The target, a KaiC-like domain-containing protein from a Candidatus Hydrothermarchaeota archaeon, presents a binder with a mixed chemical problem. One of its β-strands is open to pairing and alternates greasy side chains with polar and basic ones. Beside it lie helices bearing arginine and lysine, and a glycine-rich loop of the kind that grips nucleotide phosphates in many ATPases. A binder must therefore cover hydrophobic surface, answer positive charge, and keep its own backbone aligned with the strand. The structures described here, and every effect on binding, come from a prediction model; none has been measured in a laboratory.

Target sequence: MKTNILIYGPPGVGKQKFCSLLRDNWIKNGEKVIFISRKDYPMKVEELNEKLRDASGSARIIVHSLSNLIMQNSLEEILNFLKFLNEKFEFGVYTLQEGIHSPHIVKHIMCITTKVIEIKYHEEEIIEKRLRILSLERNYVSEWINLSLISKSNLESLIFEEYKHRL

Starting design, a minibinder: QGEDIDITPTSFFIIFVYNPDGTAEVTIETDVEVVYATVDIDDALEIVEEVDDDDDDDGDVTLRFRALSVRR

This is the structural model for those sequences.
Amino acid sequence: MKTNILIYGPPGVGKQKFCSLLRDNWIKNGEKVIFISRKDYPMKVEELNEKLRDASGSARIIVHSLSNLIMQNSLEEILNFLKFLNEKFEFGVYTLQEGIHSPHIVKHIMCITTKVIEIKYHEEEIIEKRLRILSLERNYVSEWINLSLISKSNLESLIFEEYKHRL
Amino acid sequence: QGEDIDITPTSFFIIFVYNPDGTAEVTIETDVEVVYATVDIDDALEIVEEVDDDDDDDGDVTLRFRALSVRR
């Protein structure tokens, strides 16, 4: 079973930094990593498909951000691109900005993922950043975890706990 | 032969391919130029850390690094 994770949260909440932690952990473990980073550059997903066609399926892929791609591609094109990635790579991570896309778009993207990592601002005494994991495959929602407590050393156990239960 | 890259783009698209051998292949497409580089992983990680999250800052981005090899 392939693993695909959507990282979902408002602007500035730390989606890029979370992706960097994943990348760093994977590199440390000897994985091949493909990291796509984009700012304001026009890109059709068909062009991305061509760039990735010959990539090794054993690589892990990070796409930051789907939100920029959605502005320049149709939902159908985005969903087909994500299906291509999910079929080609064993492990994929995609980011999506909360608050700028219709619920219809967000729902369709979530439906083709195995996990959603929600990152949100949380206010009690001070403003903090917290995350939780929604496992759509297992119908499971974790407790909220303060983002400052997430590190390279505990990141894998948070994400991969469900993998152990499946074996 | 090493080469220093110093680009100040207004828009970019970057693919990093991090290899277990300690190198990364980097495809950089910008409004200024297109660059294909091989870099040390530590230098490739530094490039990514200069790119901000979606918070839509001033957009003043400089891509500066030393490449082990470059093709344009």

In the modelled complex, the binder's second strand, residues 12 to 18, runs along the target's strand from Val33 to Lys39, with backbone hydrogen bonds at Phe12, Ile14, Phe16 and Tyr18. Phe13 and Ile15 reach Ile36 and Lys51 of the target, and Phe13 also covers Met43 and Leu48. The binder's first helix lies over the target's Arg23, and an aspartate-rich loop approaches Lys15 and Gly12. This is the first working design.

The first mutant is Phe16Trp + Asp54Thr. Phe16, on the pairing strand, stacks against the target's Phe35 and shares a backbone hydrogen bond with it; Asp54, in the acidic loop, forms a salt bridge with Lys15. Phe16Trp + Asp54Thr vs. the working design: predicted weaker. Trp16 keeps the backbone bond but loses the side-chain packing on Phe35, and Thr54 has no steady partner. Threonine carries no charge to offer Lys15, which probably contributes, though the pair cannot be separated. The starting design remains the working design.

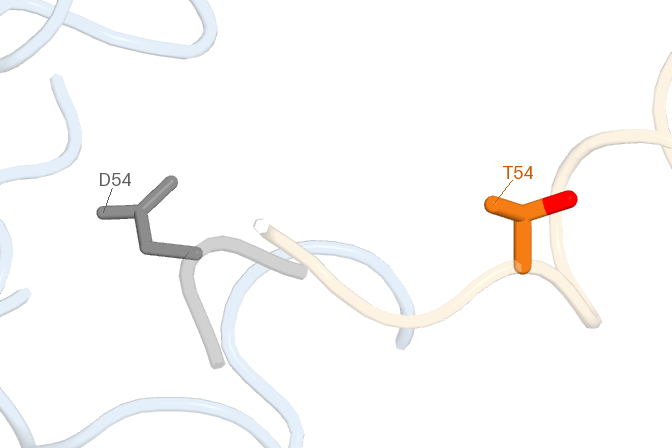
Asp54Thr in close-up, with the old side chain gray, the new one orange and target residues blue where drawn; none lies close enough to appear here, and the old binder is laid onto the new pose. The close-ups each come from a single predicted structure, whose polar contacts are dashed; the discussion ignores those that don't recur across predictions.

The next mutant, Phe16Trp + Pro20Tyr, again alters the residue facing Phe35, this time together with a loop proline that rests on the target's Lys32. What Phe16Trp + Pro20Tyr produces, where the target is concerned, is much weaker predicted binding. The binder shifts: Trp16 now leans on Ile34 and Leu52 and loses its backbone bond to Phe35, while Tyr20 finds no steady contact. Phe12 also gives up its backbone bond to Lys39. The bulk of the new side chains may disturb the strand's register, but which one does so is unclear. Neither substitution is kept.

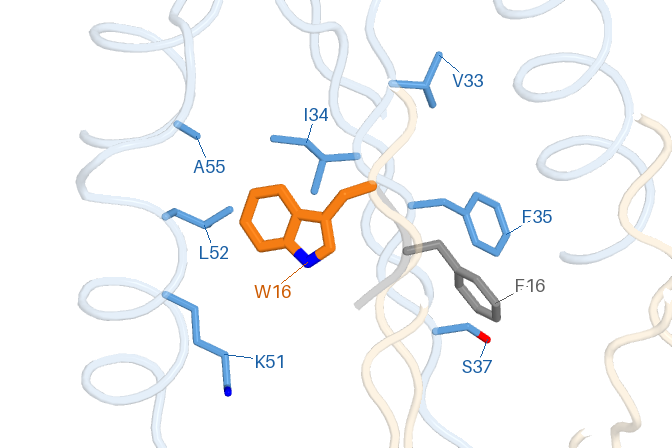
Phe16Trp in close-up, with target residues including Ile34, Phe35 and Leu52.

Phe16Ile + Tyr36Phe puts a smaller, branched aliphatic residue opposite Phe35 and removes a hydroxyl from Tyr36, a strand residue with no steady target contact. For the binder in complex with the target, the Phe16Ile + Tyr36Phe mutant is predicted to be an affinity-neutral change. Ile16 holds the backbone bond to Phe35 without the side-chain packing, and Phe36 is as remote from the target as Tyr36 was. Elsewhere, Tyr18 gains a hydrogen bond to Arg23 while Phe12 loses its contact with Ser37, shifts that may offset each other. The working design is unchanged.

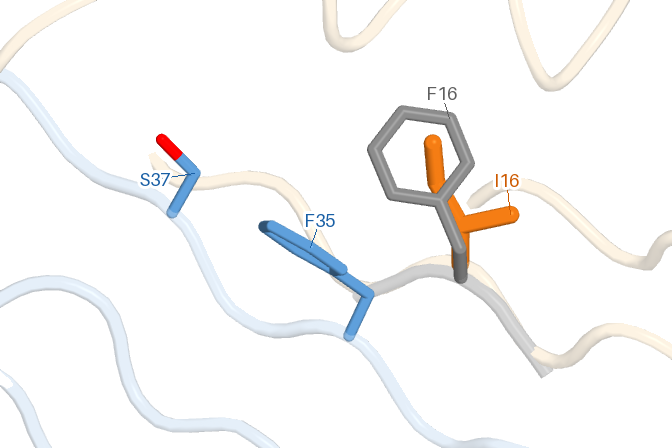
Phe16Ile in close-up, with the target's Phe35 and Ser37.

Phe13Leu + Asp54Asn touches two well-used positions. Phe13 packs on the target's Ile36, Arg38, Tyr41, Met43, Leu48 and Lys51; Asp54 holds its salt bridge to Lys15. Phe13Leu + Asp54Asn vs. the working design: weaker, by prediction. Leu13 no longer reaches Ile36 or Leu48, and Asn54 makes no steady contact, although the neighboring Asp56 takes up a salt bridge with Lys15. Since that charge is partly replaced, the smaller side chain at 13 is a plausible cause, not a proven one. Both substitutions are dropped.

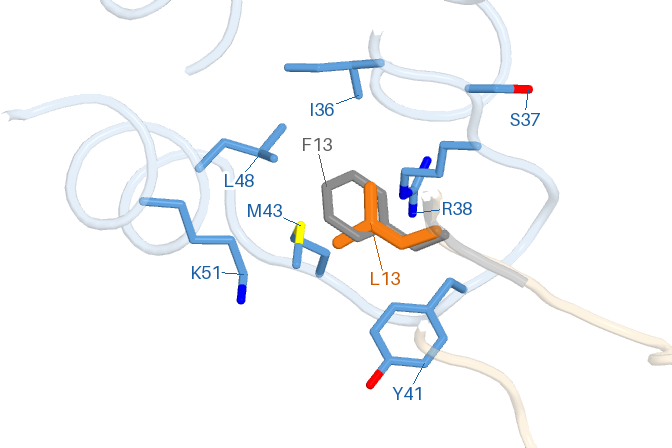
Phe13Leu in close-up, with target residues including Ile36, Tyr41, Met43 and Leu48.

In Val48Glu + Asp54Ser, a negative charge appears on the helix as another leaves the loop. Val48 packs on the target's Arg23, and Asp54 again pairs with Lys15. What Val48Glu + Asp54Ser produces, where the target is concerned, is essentially unaltered predicted binding. Glu48 forms a salt bridge with Arg23 and also packs on Phe35, while Ser54 only grazes Lys39. The new ion pair may compensate for the lost one. With no gain predicted, the starting design still stands.

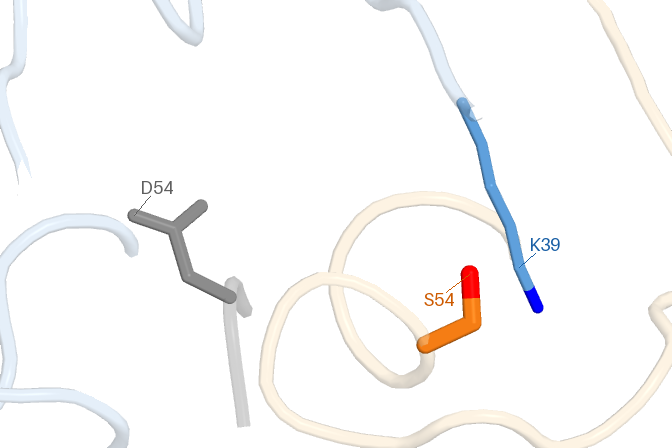
Asp54Ser in close-up, with the target's Lys39 and the old binder laid onto the new pose.

Glu29Gln + Asp53Pro tests a more ambiguous charge. Glu29, on the third strand, hydrogen-bonds to the target's Tyr41 and forms a salt bridge with Lys51, yet sits uncomfortably near the like-charged Glu47. Asp53, in the acidic loop, lightly brushes Gly12 and His64. For the binder in complex with the target, Glu29Gln + Asp53Pro is modelled as an affinity-neutral change. Gln29 keeps only its packing on Tyr41, and Pro53 packs on His64. Neutral glutamine forfeits the attraction to Lys51 but also escapes the repulsion from Glu47, which may be why little changes. Neither substitution is carried forward.

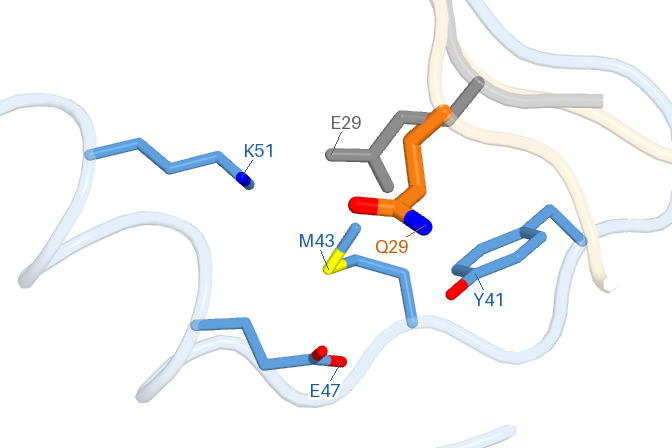
Glu29Gln in close-up, with the target's Tyr41, Met43, Glu47 and Lys51.

Ser11Phe + Thr30Trp introduces two large aromatics at the edge of the interface. Ser11, in a loop, packs on the target's Asp40 and Tyr41; Thr30, on the third strand, just reaches Tyr41. Ser11Phe + Thr30Trp vs. the working design: predicted much weaker. Phe11 keeps both of its neighbors and adds Pro42, while Trp30 has no steady contact. The contacts do not account for so large a loss. The working design stays as it was.

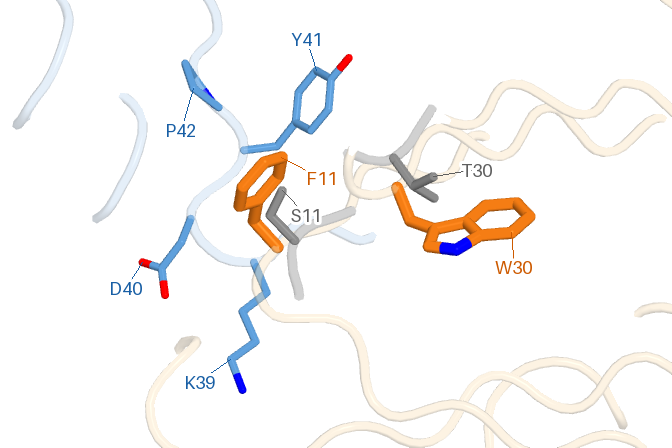
Ser11Phe + Thr30Trp in close-up, with the target's Lys39, Asp40, Tyr41 and Pro42.

Ile14Phe + Phe16Thr moves an aromatic ring along the pairing strand. Ile14 meets the target through a backbone hydrogen bond to Ser37; Phe16 uses both its backbone and its ring against Phe35. What Ile14Phe + Phe16Thr produces, where the target is concerned, is weaker predicted binding. Both backbone bonds survive, but Thr16 no longer packs on Phe35, even as Asp54 gains side-chain hydrogen bonds to the backbone of Val13 and Gln16. Threonine is smaller and more polar than phenylalanine, so it may cover the greasy patch poorly, though Phe14 could equally be at fault. Both are set aside.

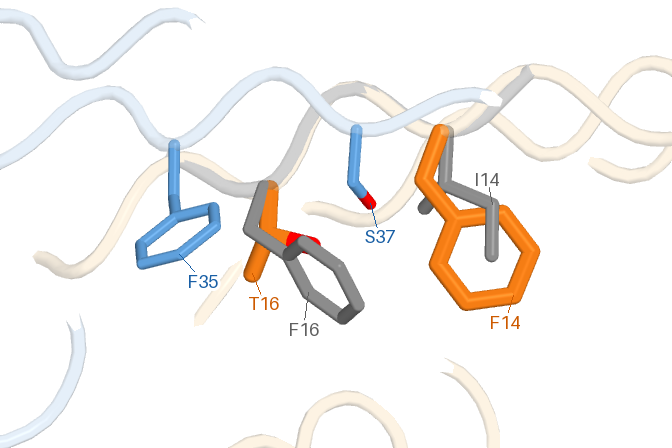
Ile14Phe + Phe16Thr in close-up, with the target's Phe35 and Ser37.

Thr10Leu + Ile14Leu is gentler. Thr10, in the loop before the pairing strand, skims the target's Asp40, and Ile14 holds its backbone bond to Ser37. For the binder in complex with the target, the Thr10Leu + Ile14Leu mutant is expected to be an affinity-neutral change. Leu14 retains the backbone bond, and Leu10 lightly touches Lys39 and Asp40. Phe16 loses its packing on Phe35, while loop aspartates pick up salt bridges to Lys15 and Lys39. Leucine and isoleucine are close in size and greasiness, which fits the small effect. The starting design is retained.

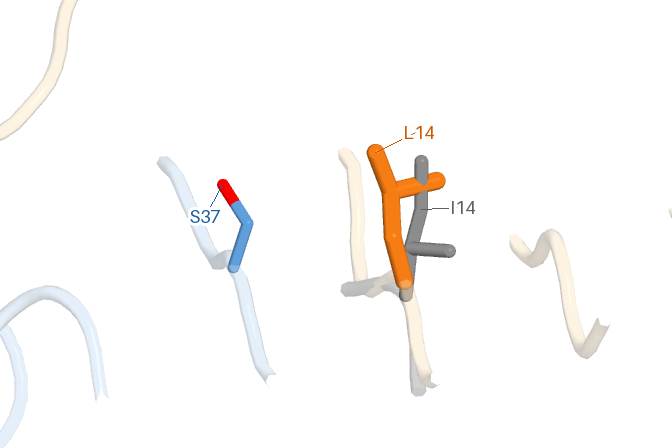
Ile14Leu in close-up, with the target's Ser37.

Tyr18Lys + Gly59Ala replaces an aromatic with a positive charge. Tyr18 packs on the target's Arg23, Ile27 and Val33 and shares a backbone hydrogen bond with Val33; Gly59, in a loop, comes close to Lys39. Tyr18Lys + Gly59Ala vs. the working design: much weaker, according to the model. The binder shifts, and Lys18 is left packing on Gly30 alone, with the pairing to Val33 gone. Ala59 does gain a hydrogen bond from its backbone to Lys39. A lysine is likely to be repelled by the nearby Arg23. Neither substitution is adopted.

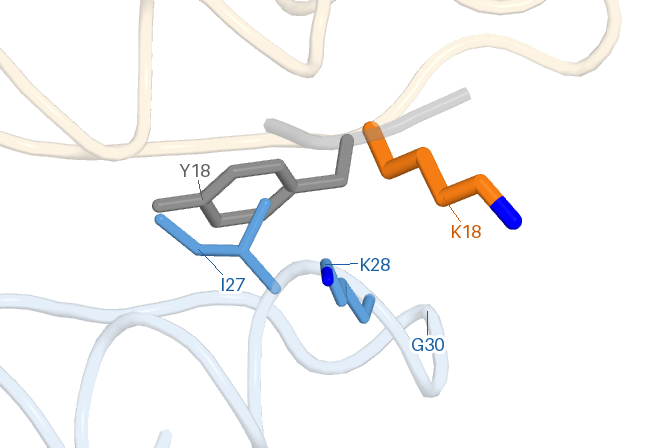
Tyr18Lys in close-up, with the target's Ile27, Lys28 and Gly30 and the old binder laid onto the new pose.

Val48Asn + Glu49Asp works on the first helix. Val48 packs on the target's Arg23, and Glu49 has no steady contact. What Val48Asn + Glu49Asp produces, where the target is concerned, is tighter predicted binding. Asn48 hydrogen-bonds to Arg23 and Ser37 and packs on Phe35, and Asp49 forms a salt bridge with Arg23. Nearby, Asp52 gains a hydrogen bond to Ser37 and packs on His64. Polar and acidic groups suit an arginine better than a plain hydrocarbon does, a likely reason for the gain. Both substitutions are carried forward, and this mutant becomes the working design.

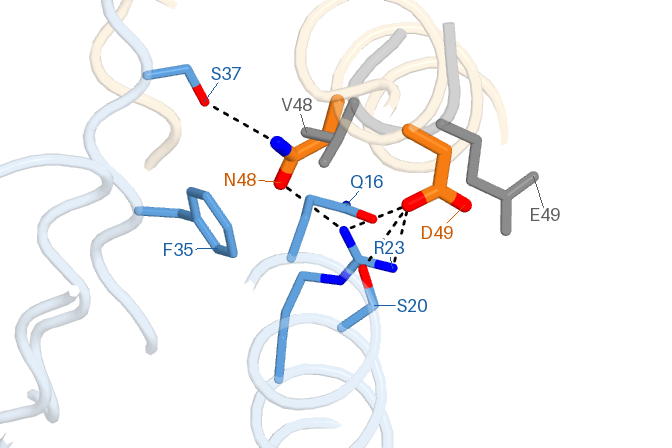
Val48Asn + Glu49Asp in close-up, with the target's Gln16, Ser20, Arg23, Phe35 and Ser37.

Tyr18His + Asn48Ala starts from that new version. Tyr18 still covers Arg23, Ile27 and Val33, and Asn48 has its hydrogen bonds to Arg23 and Ser37 and its packing on Phe35. For the binder in complex with the target, Tyr18His + Asn48Ala is predicted to be an affinity-reducing change. His18 preserves all of tyrosine's listed contacts, whereas Ala48 scarcely meets Arg23. Alanine has no polar group to replace the lost hydrogen bonds, so position 48 is the likelier source, though histidine is not cleared. The working design keeps Tyr18 and Asn48.

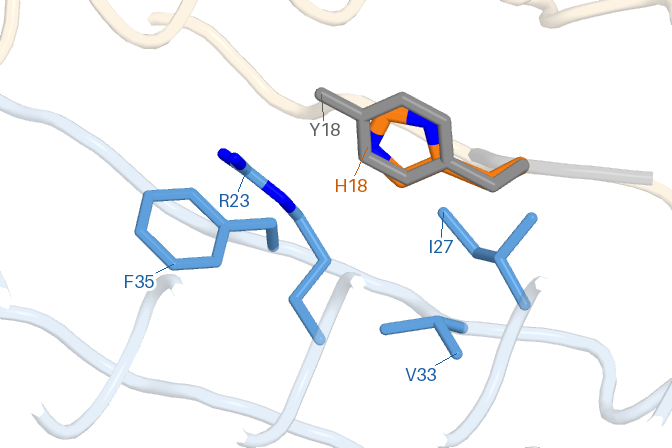
Tyr18His in close-up, with the target's Arg23, Ile27, Val33 and Phe35.

Phe16Tyr + Asp52Leu adds a hydroxyl on the pairing strand and removes a charge from the loop. Phe16 has its usual packing and backbone bond with Phe35; Asp52 packs on the target's Gln16 and His64 and hydrogen-bonds to Ser37. Phe16Tyr + Asp52Leu vs. the working design: predicted stronger. Tyr16 reproduces phenylalanine's contacts. Leu52 loses the hydrogen bond but keeps Gln16 and His64 and adds Phe35, while Asp54 gains side-chain hydrogen bonds to the backbone of Gly12, Val13 and Gly14. Greasy leucine is a natural partner for Phe35, which may explain part of the gain. Both substitutions join Asn48 and Asp49 in the working design.

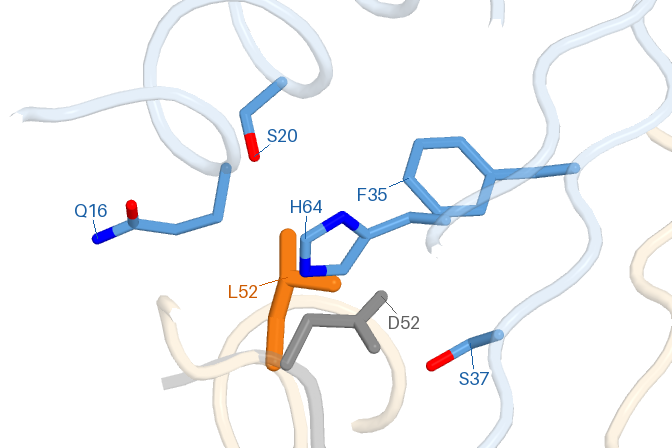
Asp52Leu in close-up, with the target's Gln16, Ser20, Phe35, Ser37 and His64.

Phe13Asp + Ile15Asp places two negative charges on the pairing strand. Phe13 spans Ile36, Arg38, Tyr41, Met43, Leu48 and Lys51 of the target, and Ile15 packs on Ile36 and Lys51. What Phe13Asp + Ile15Asp produces, where the target is concerned, is far weaker predicted binding. The model no longer settles on a reliable placement for the binder, so no new contacts can be read. Burying charge against such greasy residues is costly, and the nearby Arg38 and Lys51 evidently do not make up for it in the prediction. Both aspartates are rejected.

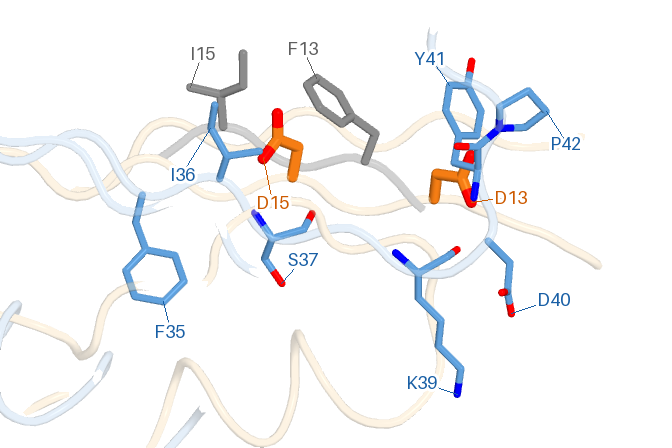
Phe13Asp + Ile15Asp in close-up, with target residues including Phe35, Ile36 and Tyr41, the mutant laid onto the earlier design's pose.

Asp31Asn + Leu52Phe asks whether a larger greasy group suits position 52. Asp31, in a loop, barely meets the target's Tyr41; Leu52 packs on Gln16, Phe35 and His64. For the binder in complex with the target, the Asp31Asn + Leu52Phe mutant is modelled as an affinity-reducing change. Phe52 keeps those neighbors and adds Cys19, and Asn31 sits much as Asp31 did. However, Asp54 loses contacts with Gly14 and the backbone of Gln16, and Asp55 leaves Pro11. The bulkier ring may crowd the acidic loop. Leu52 and Asp31 stay.

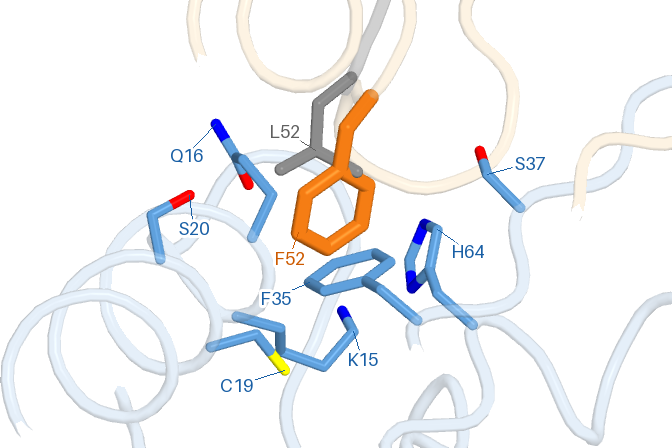
Leu52Phe in close-up, with target residues including Gln16, Cys19, Phe35 and His64.

Tyr18Ser + Asp54Ser shortens two side chains. Tyr18 covers Arg23, Ile27 and Val33. Asp54 now nestles in the target's glycine-rich loop, with hydrogen bonds to the backbone from Gly12 through Gln16 and a salt bridge to Lys15. Tyr18Ser + Asp54Ser vs. the working design: weaker, as predicted by the model. Ser18 keeps its backbone pairing with Val33 and touches Ile27, but no longer packs on Arg23; Ser54 has no steady contact. Loss of the tyrosine ring and of the aspartate's charge are both reasonable causes, and they cannot be told apart. Neither serine is kept.

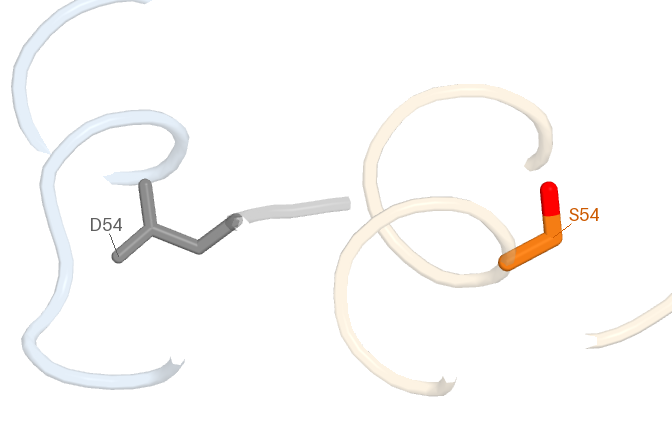
Asp54Ser in close-up, with the old binder laid onto the new pose and no target residue close enough to be drawn.

The best design overall is therefore the one carrying Phe16Tyr, Val48Asn, Glu49Asp and Asp52Leu, predicted to bind better than the starting design.

Final design: QGEDIDITPTSFFIIYVYNPDGTAEVTIETDVEVVYATVDIDDALEINDEVLDDDDDDGDVTLRFRALSVRR

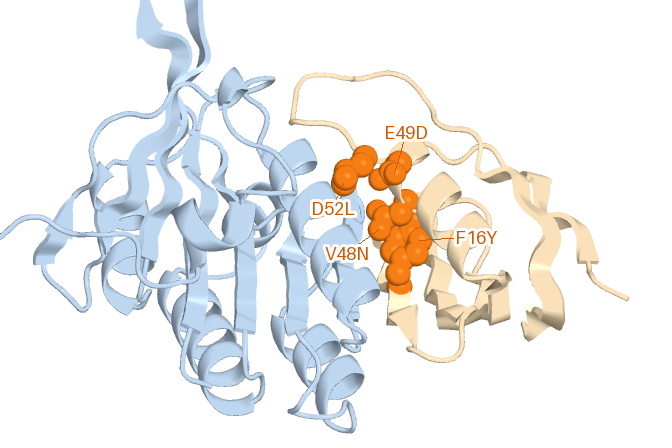
The whole final complex, with the target pale blue, the binder pale orange, and the side chains that differ from the starting design shown as orange spheres.

What the predictions favor for this target is a paired strand with greasy side chains, flanked by acidic and polar ones. Positions 13 and 15 want large hydrophobic residues: aspartate at both is the clearest thing to avoid, and leucine at 13 appears only in a weaker mutant. Position 14 tolerates leucine. Position 16 favors tyrosine or phenylalanine and accepts isoleucine, while tryptophan and threonine appear only in weaker mutants. At 18, tyrosine is the safest choice, since lysine, histidine and serine all accompany losses, lysine the largest.

On the helix, position 48 favors asparagine, which can hydrogen-bond to the target's Arg23 and Ser37; glutamate is tolerated, and alanine looks too small. Aspartate at 49 suits Arg23. Position 52 favors leucine, greasy but compact, over phenylalanine. Aspartate at 54 suits Lys15 and the glycine-rich loop, though its loss was neutral when Glu48 arrived alongside. Glutamate at 29 seems dispensable, and bulky aromatics at 11, 20 and 30 are best avoided. Because every mutant combined two substitutions, these preferences are leads to be tested singly, not settled rules.